Side-chain chemistry of a minibinder against a GrpB family protein

How can a small helical protein cover exposed hydrophobic side chains while accommodating the charges and backbone groups that lie among them? That is the problem posed by this site on a GrpB family protein from Bacteroidota, where leucines and aromatic rings share a surface with histidines, acids and bases. The binder is a 78-residue minibinder with three helices. All structures and binding outcomes here are computed predictions, with no experimental measurement behind them.

Target sequence: MKVTFEKYNPVWKEQFESIKKELEKSIGFLHPEIEHIGSTSVEGLSAKPIIDIMIGVKNETELDHIPLLLQGQDCIYYEKYNEEMPYRRFFIKLKDKPLSLDFPEIIHSGDEIPKELHNHELRIAHIHTILTSSEHWLRHIAFRDYLRSHSKVKEEYQQLKEKLSQMEWIDGNDYNDGKDPFIKREEQNALKWYSKK

Starting binder: MRPETPEDSREKERLLARYAEVKRALGAGDSSKEAELDRIQARLAVLFERKAISDAGRSYRETGNENSPRRRAFRGLR

Co-folded model of the target and the binder:
């Protein structure tokens, strides 16, 4: 499987804002934090064209209810992932809204993930809901802000991703594993930098 | 704001069930349900806050329990 990798596209910010507006219709009454994260949130950084969105909620009650509140938003809820990551509720959004009707709205623990959904080119967004008090909230915000303000680090990350994107991978997880040493190191640097701002 | 009562909990469950029905109707084009959605959302905001207050009281008592399940970091966002 080849990883799709594109030069930074300013449309990614527009796509995030559009999806954020849709989410706000369903969950805005909770006043969540809705943040654009990941590589598509960093100007000038090449990325897979999948918008990573982090929804920050105040408490476990809100976290537990987000999946029900997002029904009808053309999101596929991966309940299957909750056991591995109980602090997160994960959804994908497909590029083609009519295509979403061909898939279950919820993928439960005992379900097999439909084969077509392994093709990340169908996806426009990954949506992650976590508590704003989670260390994972801070980790992703700090890393994004660090890349935005440290062009040398951003360039190193760009070059690493370009090298890895030229390889053949089984799926996107293997590509992400290839980035892991860089990410782990620079997340630590980002957290230190963020705490001093 | 006061903590959740058993009556609040029952009301919350009824409203969440109705919310799902209303969202489906709106998704199917029945715009007559928009005002009802707004009312449900306003009431759910109150009930969720009461639940959170009740949970905070339990969590405070449980702060002496140091055993937490391990949690994996998600990586696919970078």
């Amino acid at each position: 499987m080849k990883v799709t990798f594109e030069k930074y596209n300013p449309v990614w910010k527009e796509q995030f804002e559009s999806i954020k507006k849709e989410l706000e219709k369903s969950i805005g009454f909770l006043h969540p934090e809705i943040e654009h994260i990941g590589s598509t949130s960093v100007e000038g950084l090449s990325a897979k064209p999948i918008i990573d969105i982090m929804i920050g909620v105040k408490n476990e009650t809100e976290l537990d209810h987000i999946p029900l509140l997002l029904q009808g938003q053309d999101c596929i809820y991966y309940e299957k992932y909750n056991e591995e990551m109980p602090y997160r509720r994960f959804f994908i959004k497909l590029k083609d809204k009519p295509l979403s009707l061909d898939f279950p709205e919820i993928i439960h623990s005992g379900d097999e993930i439909p084969k077509e959904l392994h093709n990340h080119e169908l996806r426009i967004a990954h949506i992650h809901t976590i508590l704003t008090s989670s260390e994972h909230w801070l980790r992703h915000i700090a890393f994004r802000d660090y890349l935005r303000s440290h062009s040398k680090v951003k360039e190193e990350y760009q070059q690493l991703k370009e090298k890895l994107s030229q390889m053949e991978w089984i799926d996107g997880n293997d590509y992400n594993d290839g980035k892991d040493p860089f990410i782990k190191r620079e997340e630590q640097n980002a957290l230190k930098w963020y705490s001093k701002k | 704001m006061r903590p959740e009562t058993p009556e609040d909990s029952r009301e919350k469950e009824r409203l969440l069930a109705r919310y799902a029905e209303v969202k489906r109707a709106l998704g199917a084009g029945d715009s007559s349900k928009e005002a009802e959605l707004d009312r449900i959302q306003a009431r759910l905001a109150v009930l969720f806050e009461r639940k959170a207050i009740s949970d905070a009281g339990r969590s405070y008592r449980e702060t002496g329990n140091e055993n937490s399940p391990r949690r994996r970091a998600f990586r696919g966002l970078r």

In the starting model, binder helices 1 and 2 lie against the target's F29, H65, L68 and L69, while helix 3 reaches a second area around the target's Y87 and H140. Each trial makes one edit to the incumbent, the best binder so far.

1. The edit is R to A at position 70, in helix 3, where the arginine has no lasting contact with the target. With it, the binder likely ranks above the starting design, and it becomes the incumbent. A70 rests against the target's Y81 and the pose shifts, with binder K12 meeting target H65 and binder R72 losing its backbone hydrogen bond to target Y87. Removing a long, charged side chain may let the helix settle more comfortably.

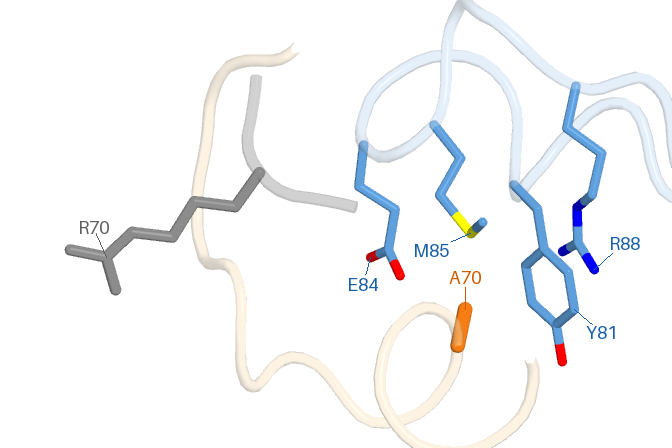
R to A at position 70 near target Y81, E84, M85 and R88, with the old binder laid onto the new pose, the old side chain gray, the new one orange and target residues blue. The close-ups each come from a single predicted structure, whose polar contacts are dashed; some don't hold up in repeat predictions, and the text doesn't count them.

2. The edit is A to Y at position 52, in helix 2, where alanine only grazes the target's N59 and T61. The model says the interface is about as strong as before, so the incumbent stays. Y52 lies against target N59, but a ring resting on a polar loop residue probably buries little useful surface.

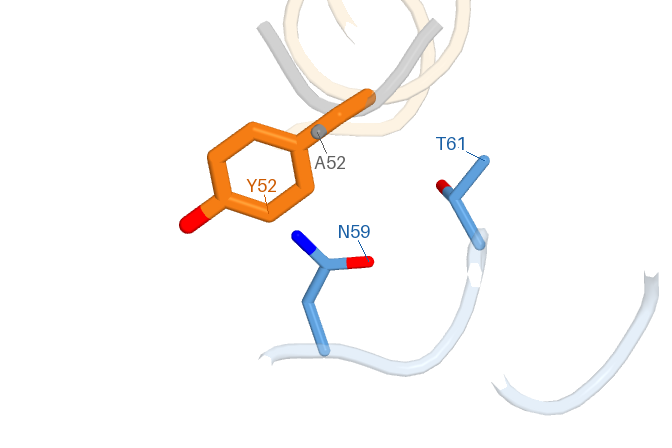
A to Y at position 52, beside target N59 and T61.

3. The edit is R to A at position 71, in helix 3, where arginine leans on the target's M85. The predicted affinity is higher, and the edit is carried forward. A71 still touches M85, while binder Y60 gains a hydrogen bond to the backbone of target Y87 and a contact with target S134. A methyl group seems sufficient beside the methionine, and it may also help the helix form.

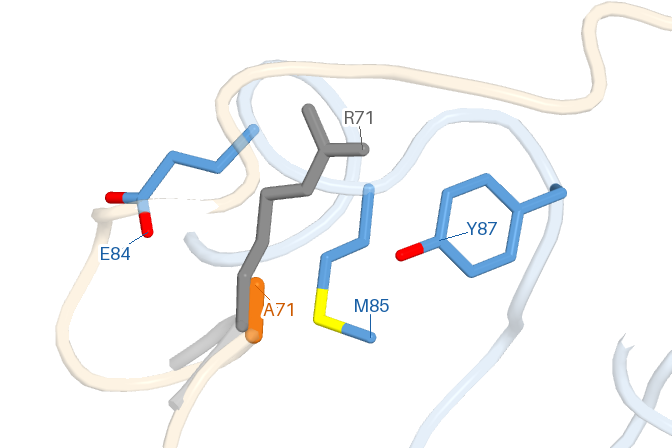
R to A at position 71, with target E84, M85 and Y87.

4. The edit is R to Q at position 78, the binder's C terminus. The arginine forms a salt bridge with target E187, touches target H140, F143 and I183, and hydrogen bonds through its backbone to target S39, but it also lies near the target's positive R139. The variant is predicted to be affinity-preserving and is not adopted. Q78 only brushes target G38, S39 and K179. Relief from charge repulsion may offset the lost contacts.

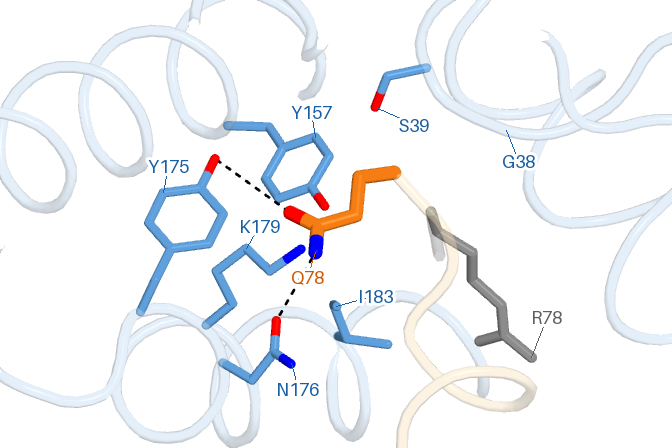
R to Q at position 78, with target residues including G38, S39, K179 and I183.

5. The edit is Y to F at position 60, in the loop between helices 2 and 3. The tyrosine touches target Y87, L131 and S134 and hydrogen bonds to the backbone of Y87 and L131. With phenylalanine, the binder likely ranks alongside the incumbent, which stays. F60 lacks those bonds but contacts target E60, L63, Y87 and L131, so new packing may compensate for the missing hydroxyl.

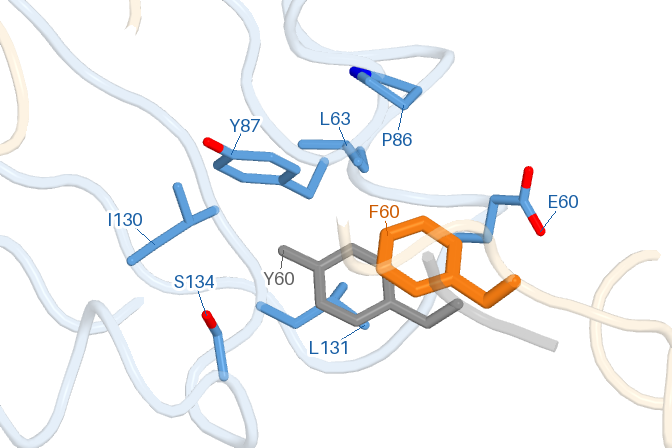
Y to F at position 60, among target E60, L63, Y87, L131 and S134.

6. The edit is L to Y at position 44, in helix 2, where leucine sits against the target's F29. The model says this greatly weakens the interface, and L44 is kept. Y44 reaches both F29 and L69 of the target, but binder Y19 and K23 lose their packing against target S26, and binder K12 loses its hydrogen bond to target H65. The larger ring probably disturbs the seating of neighbouring helix 1.

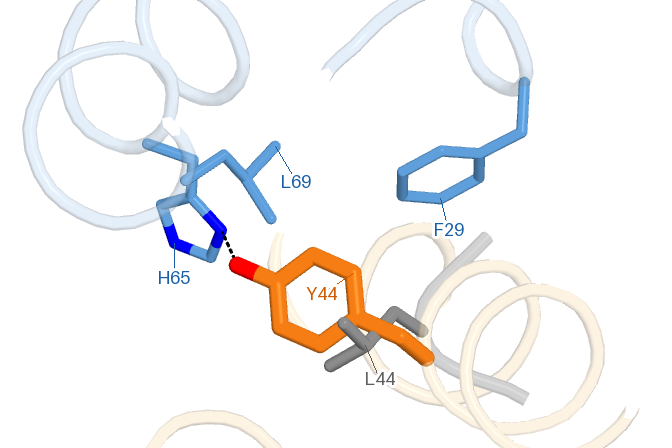
L to Y at position 44, with target F29, H65 and L69.

7. The edit is Q to I at position 41, in helix 2, where glutamine touches target F29 and hydrogen bonds to the backbone of target K25. The expected affinity is far lower, and the edit is dropped. I41 still meets F29, but its side chain cannot form a hydrogen bond, and the contacts of helix 1 rearrange. The amide likely fixes this end of the interface in a way that a hydrocarbon cannot.

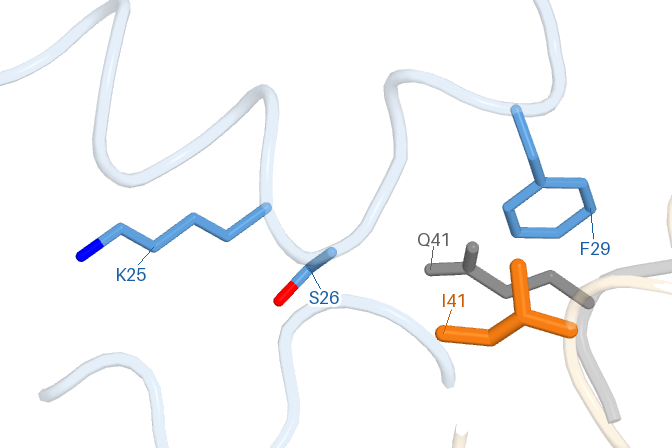
Q to I at position 41, with target K25, S26 and F29.

8. The edit is S to A at position 32, in helix 2, where serine makes no persistent target contact. The variant is computed to be affinity-preserving, and the incumbent stands. Alanine does not engage the target either, which probably explains the indifference.

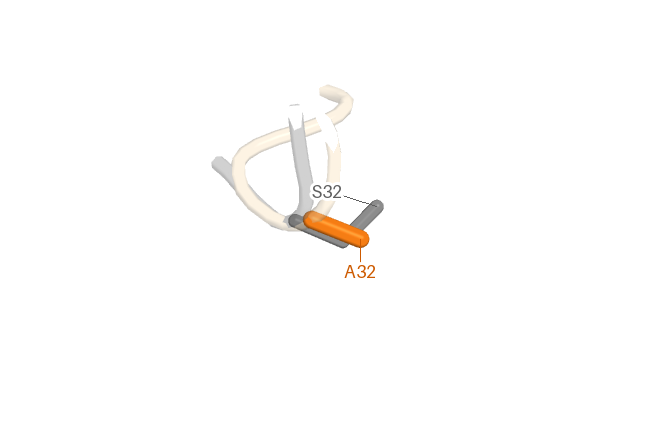
S to A at position 32, with no target residue near enough to draw.

9. The edit is F to T at position 74, in helix 3. The ring nestles among target M85, Y87, R88, H128, H136 and H140, and the residue's backbone hydrogen bonds to H140. With threonine, the binder likely ranks below the incumbent, so F74 stays. T74 hydrogen bonds to target R88 and touches R88 and F90, while binder L77 loses contact with target D52. A new polar bond apparently cannot repay the loss of a ring that fills this pocket.

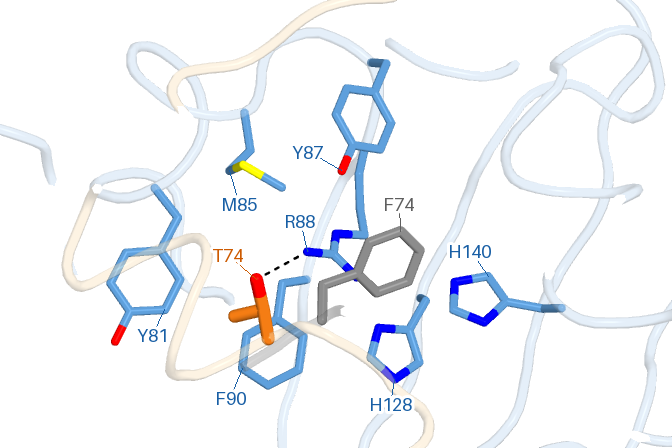
F to T at position 74, among target M85, Y87, R88, F90, H128 and H140.

10. The edit is P to R at position 3, in the N-terminal loop, where proline has no stable partner on the target. The model says interface strength is essentially unchanged, and P3 remains. R3 finds no partner either. Elsewhere binder R58 gains a salt bridge with target D64 and a contact with target E60, without an evident predicted benefit.

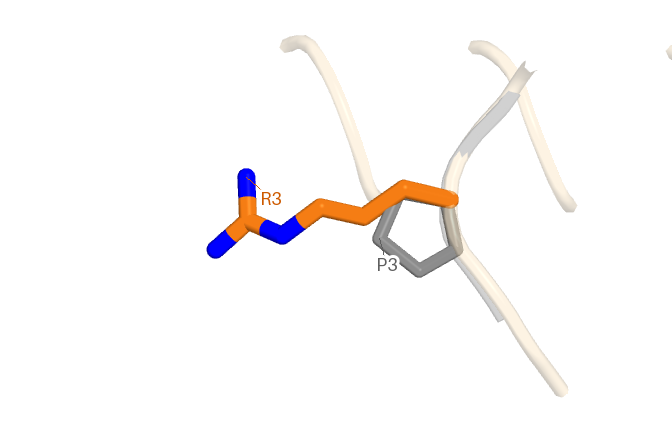
P to R at position 3, with no target residue within drawing range.

11. The edit is Y to H at position 19, in helix 1, where tyrosine lies against target S26 and L69 and hydrogen bonds to the backbone of S26. The predicted affinity is higher, and this variant becomes the incumbent. H19 keeps the packing but not the bond. Binder A20 now meets target Q71, and binder K23 and R24 meet target G72, although binder K12 and K23 lose hydrogen bonds to target H65 and L69, respectively. The smaller ring may let helix 1 approach the target's loop, though this exchange of contacts does not clearly explain the gain.

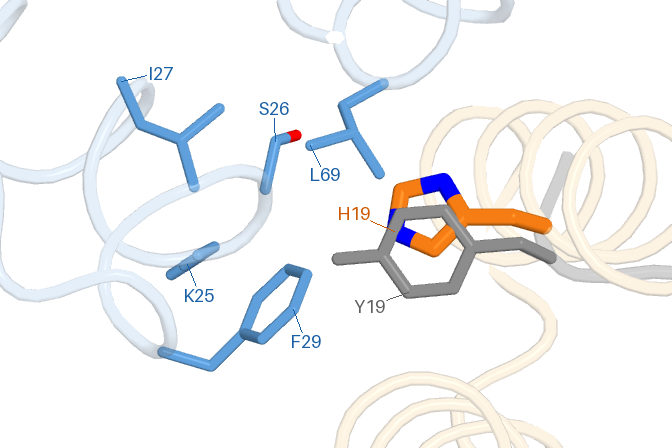
Y to H at position 19, with target K25, S26, I27, F29 and L69.

12. The edit is Q to T at position 41, where glutamine now hydrogen bonds to the backbone of both K25 and S26 of the target and touches its F29. The variant is predicted to be affinity-lowering and is set aside. T41 retains only the F29 contact, and binder K12, L16 and H19 lose contacts too. Threonine is polar but probably too short to reach the target's backbone. Like isoleucine, it also branches at the beta carbon, which helices tend to disfavor.

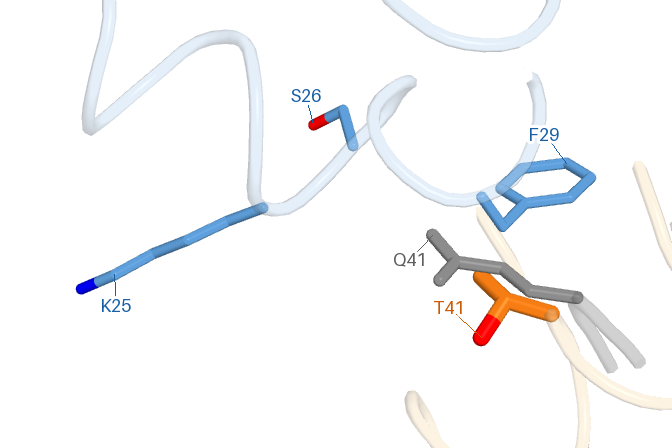
Q to T at position 41, with target K25, S26 and F29.

13. The edit is F to R at position 48, in helix 2, where the ring is surrounded by target F29, L30, H65 and L69. With arginine, the binder likely ranks far below the incumbent, and F48 is retained. The variant cannot be placed reliably on the target, so its contacts are unknown. A plausible cause is the cost of putting a charge into a largely nonpolar hollow while removing the ring that filled it.

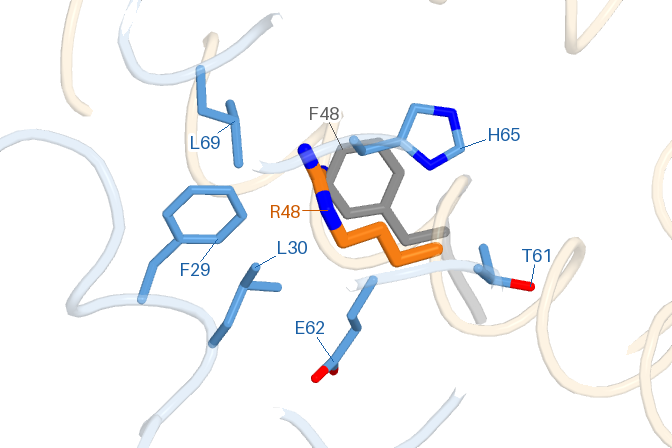
F to R at position 48, with the variant laid onto the incumbent's pose near target F29, L30, H65 and L69.

14. The edit is L to R at position 16, in helix 1, where leucine meets the target's L68 and L69. The model says the interface is much weaker, so the edit is discarded. R16 holds on to L68 but loses L69. Arginine's flexible stem and charged tip are probably a poor substitute for a compact hydrocarbon against these leucines.

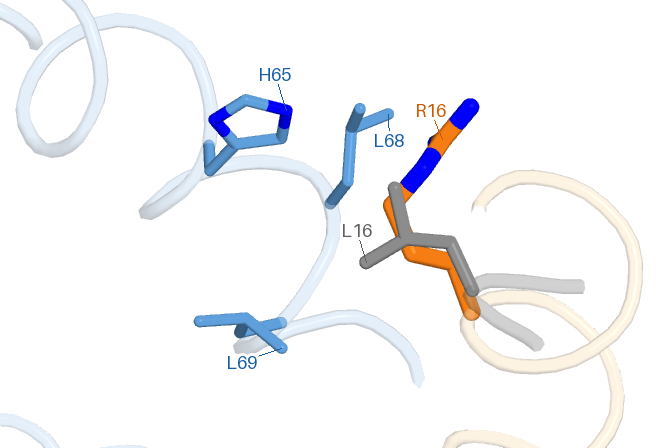
L to R at position 16, with target H65, L68 and L69.

15. The edit is K to L at position 23, in helix 1, where lysine hydrogen bonds to target S26 and touches target G72. The computed affinity is about the same, and the incumbent stays. L23 rests against both residues, and binder K12 regains its hydrogen bond to target H65. These gains may balance the loss of the lysine's bond.

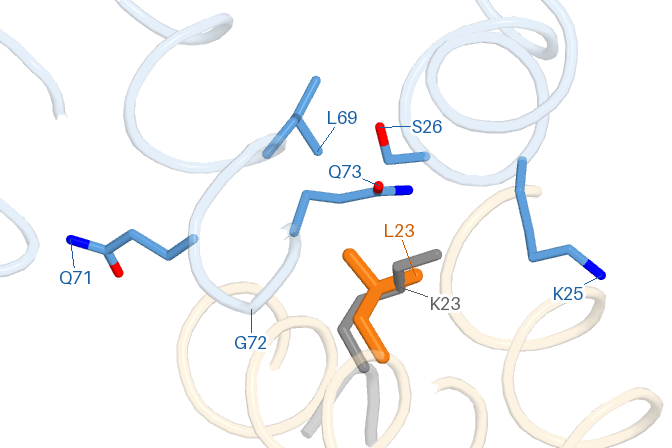
K to L at position 23, with target residues including S26, L69 and G72.

16. The edit is K to M at position 23, again replacing the lysine that bonds to target S26 and contacts target G72. The variant is predicted to be affinity-preserving, and K23 remains. M23 stretches along target K25, S26, G72 and Q73, and binder K12 again bonds to target H65. As with leucine, nonpolar contact seems to be an even trade for the polar one.

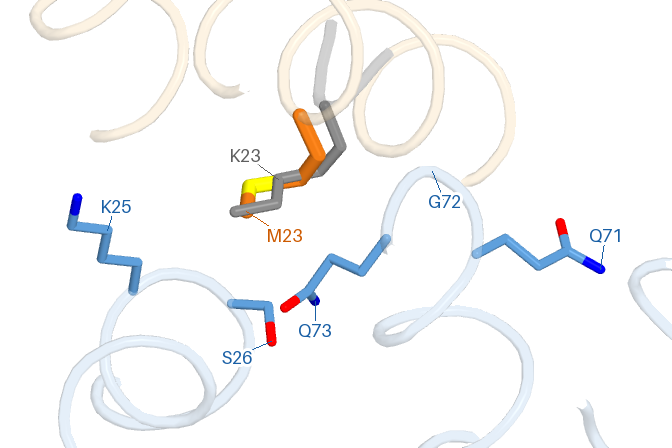
K to M at position 23, with target K25, S26, Q71, G72 and Q73.

The best design overall is the incumbent from trial 11, which carries R to A at position 70, R to A at position 71 and Y to H at position 19. It is predicted to bind far better than the start, and its interface is modelled with confidence.

Final binder: MRPETPEDSREKERLLARHAEVKRALGAGDSSKEAELDRIQARLAVLFERKAISDAGRSYRETGNENSPAARAFRGLR

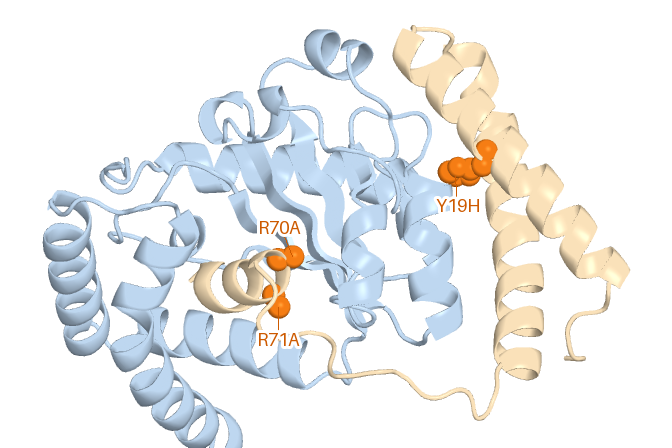
The final complex, with the target pale blue, the binder pale orange and the side chains that differ from the start shown as orange spheres.

Against the target's F29, L30, L68 and L69, the predictions favor well-fitted hydrophobic side chains: L16, L44 and F48 on the binder. Arginine at position 16 or 48, or the bulkier tyrosine at 44, carries a large predicted cost. At the border of this patch they favor binder Q41, whose amide reaches the target's backbone, over isoleucine or threonine, and they prefer histidine to tyrosine at position 19.

On helix 3, the predictions favor the aromatic F74 over a small polar residue in the pocket lined by target M85, Y87 and H140. They also favor alanine over arginine at binder positions 70 and 71, facing target Y81 and M85. Binder L77 contacts target I37, D52, H128 and H140, but no trial tests it, while binder positions 3, 23, 32, 52, 60 and 78 accept the edits tried with little predicted change. Overall, the models favor keeping the hydrophobic anchors and the glutamine's hydrogen bonds, and avoiding added charge or bulk where the helices lie close against the target's nonpolar surface.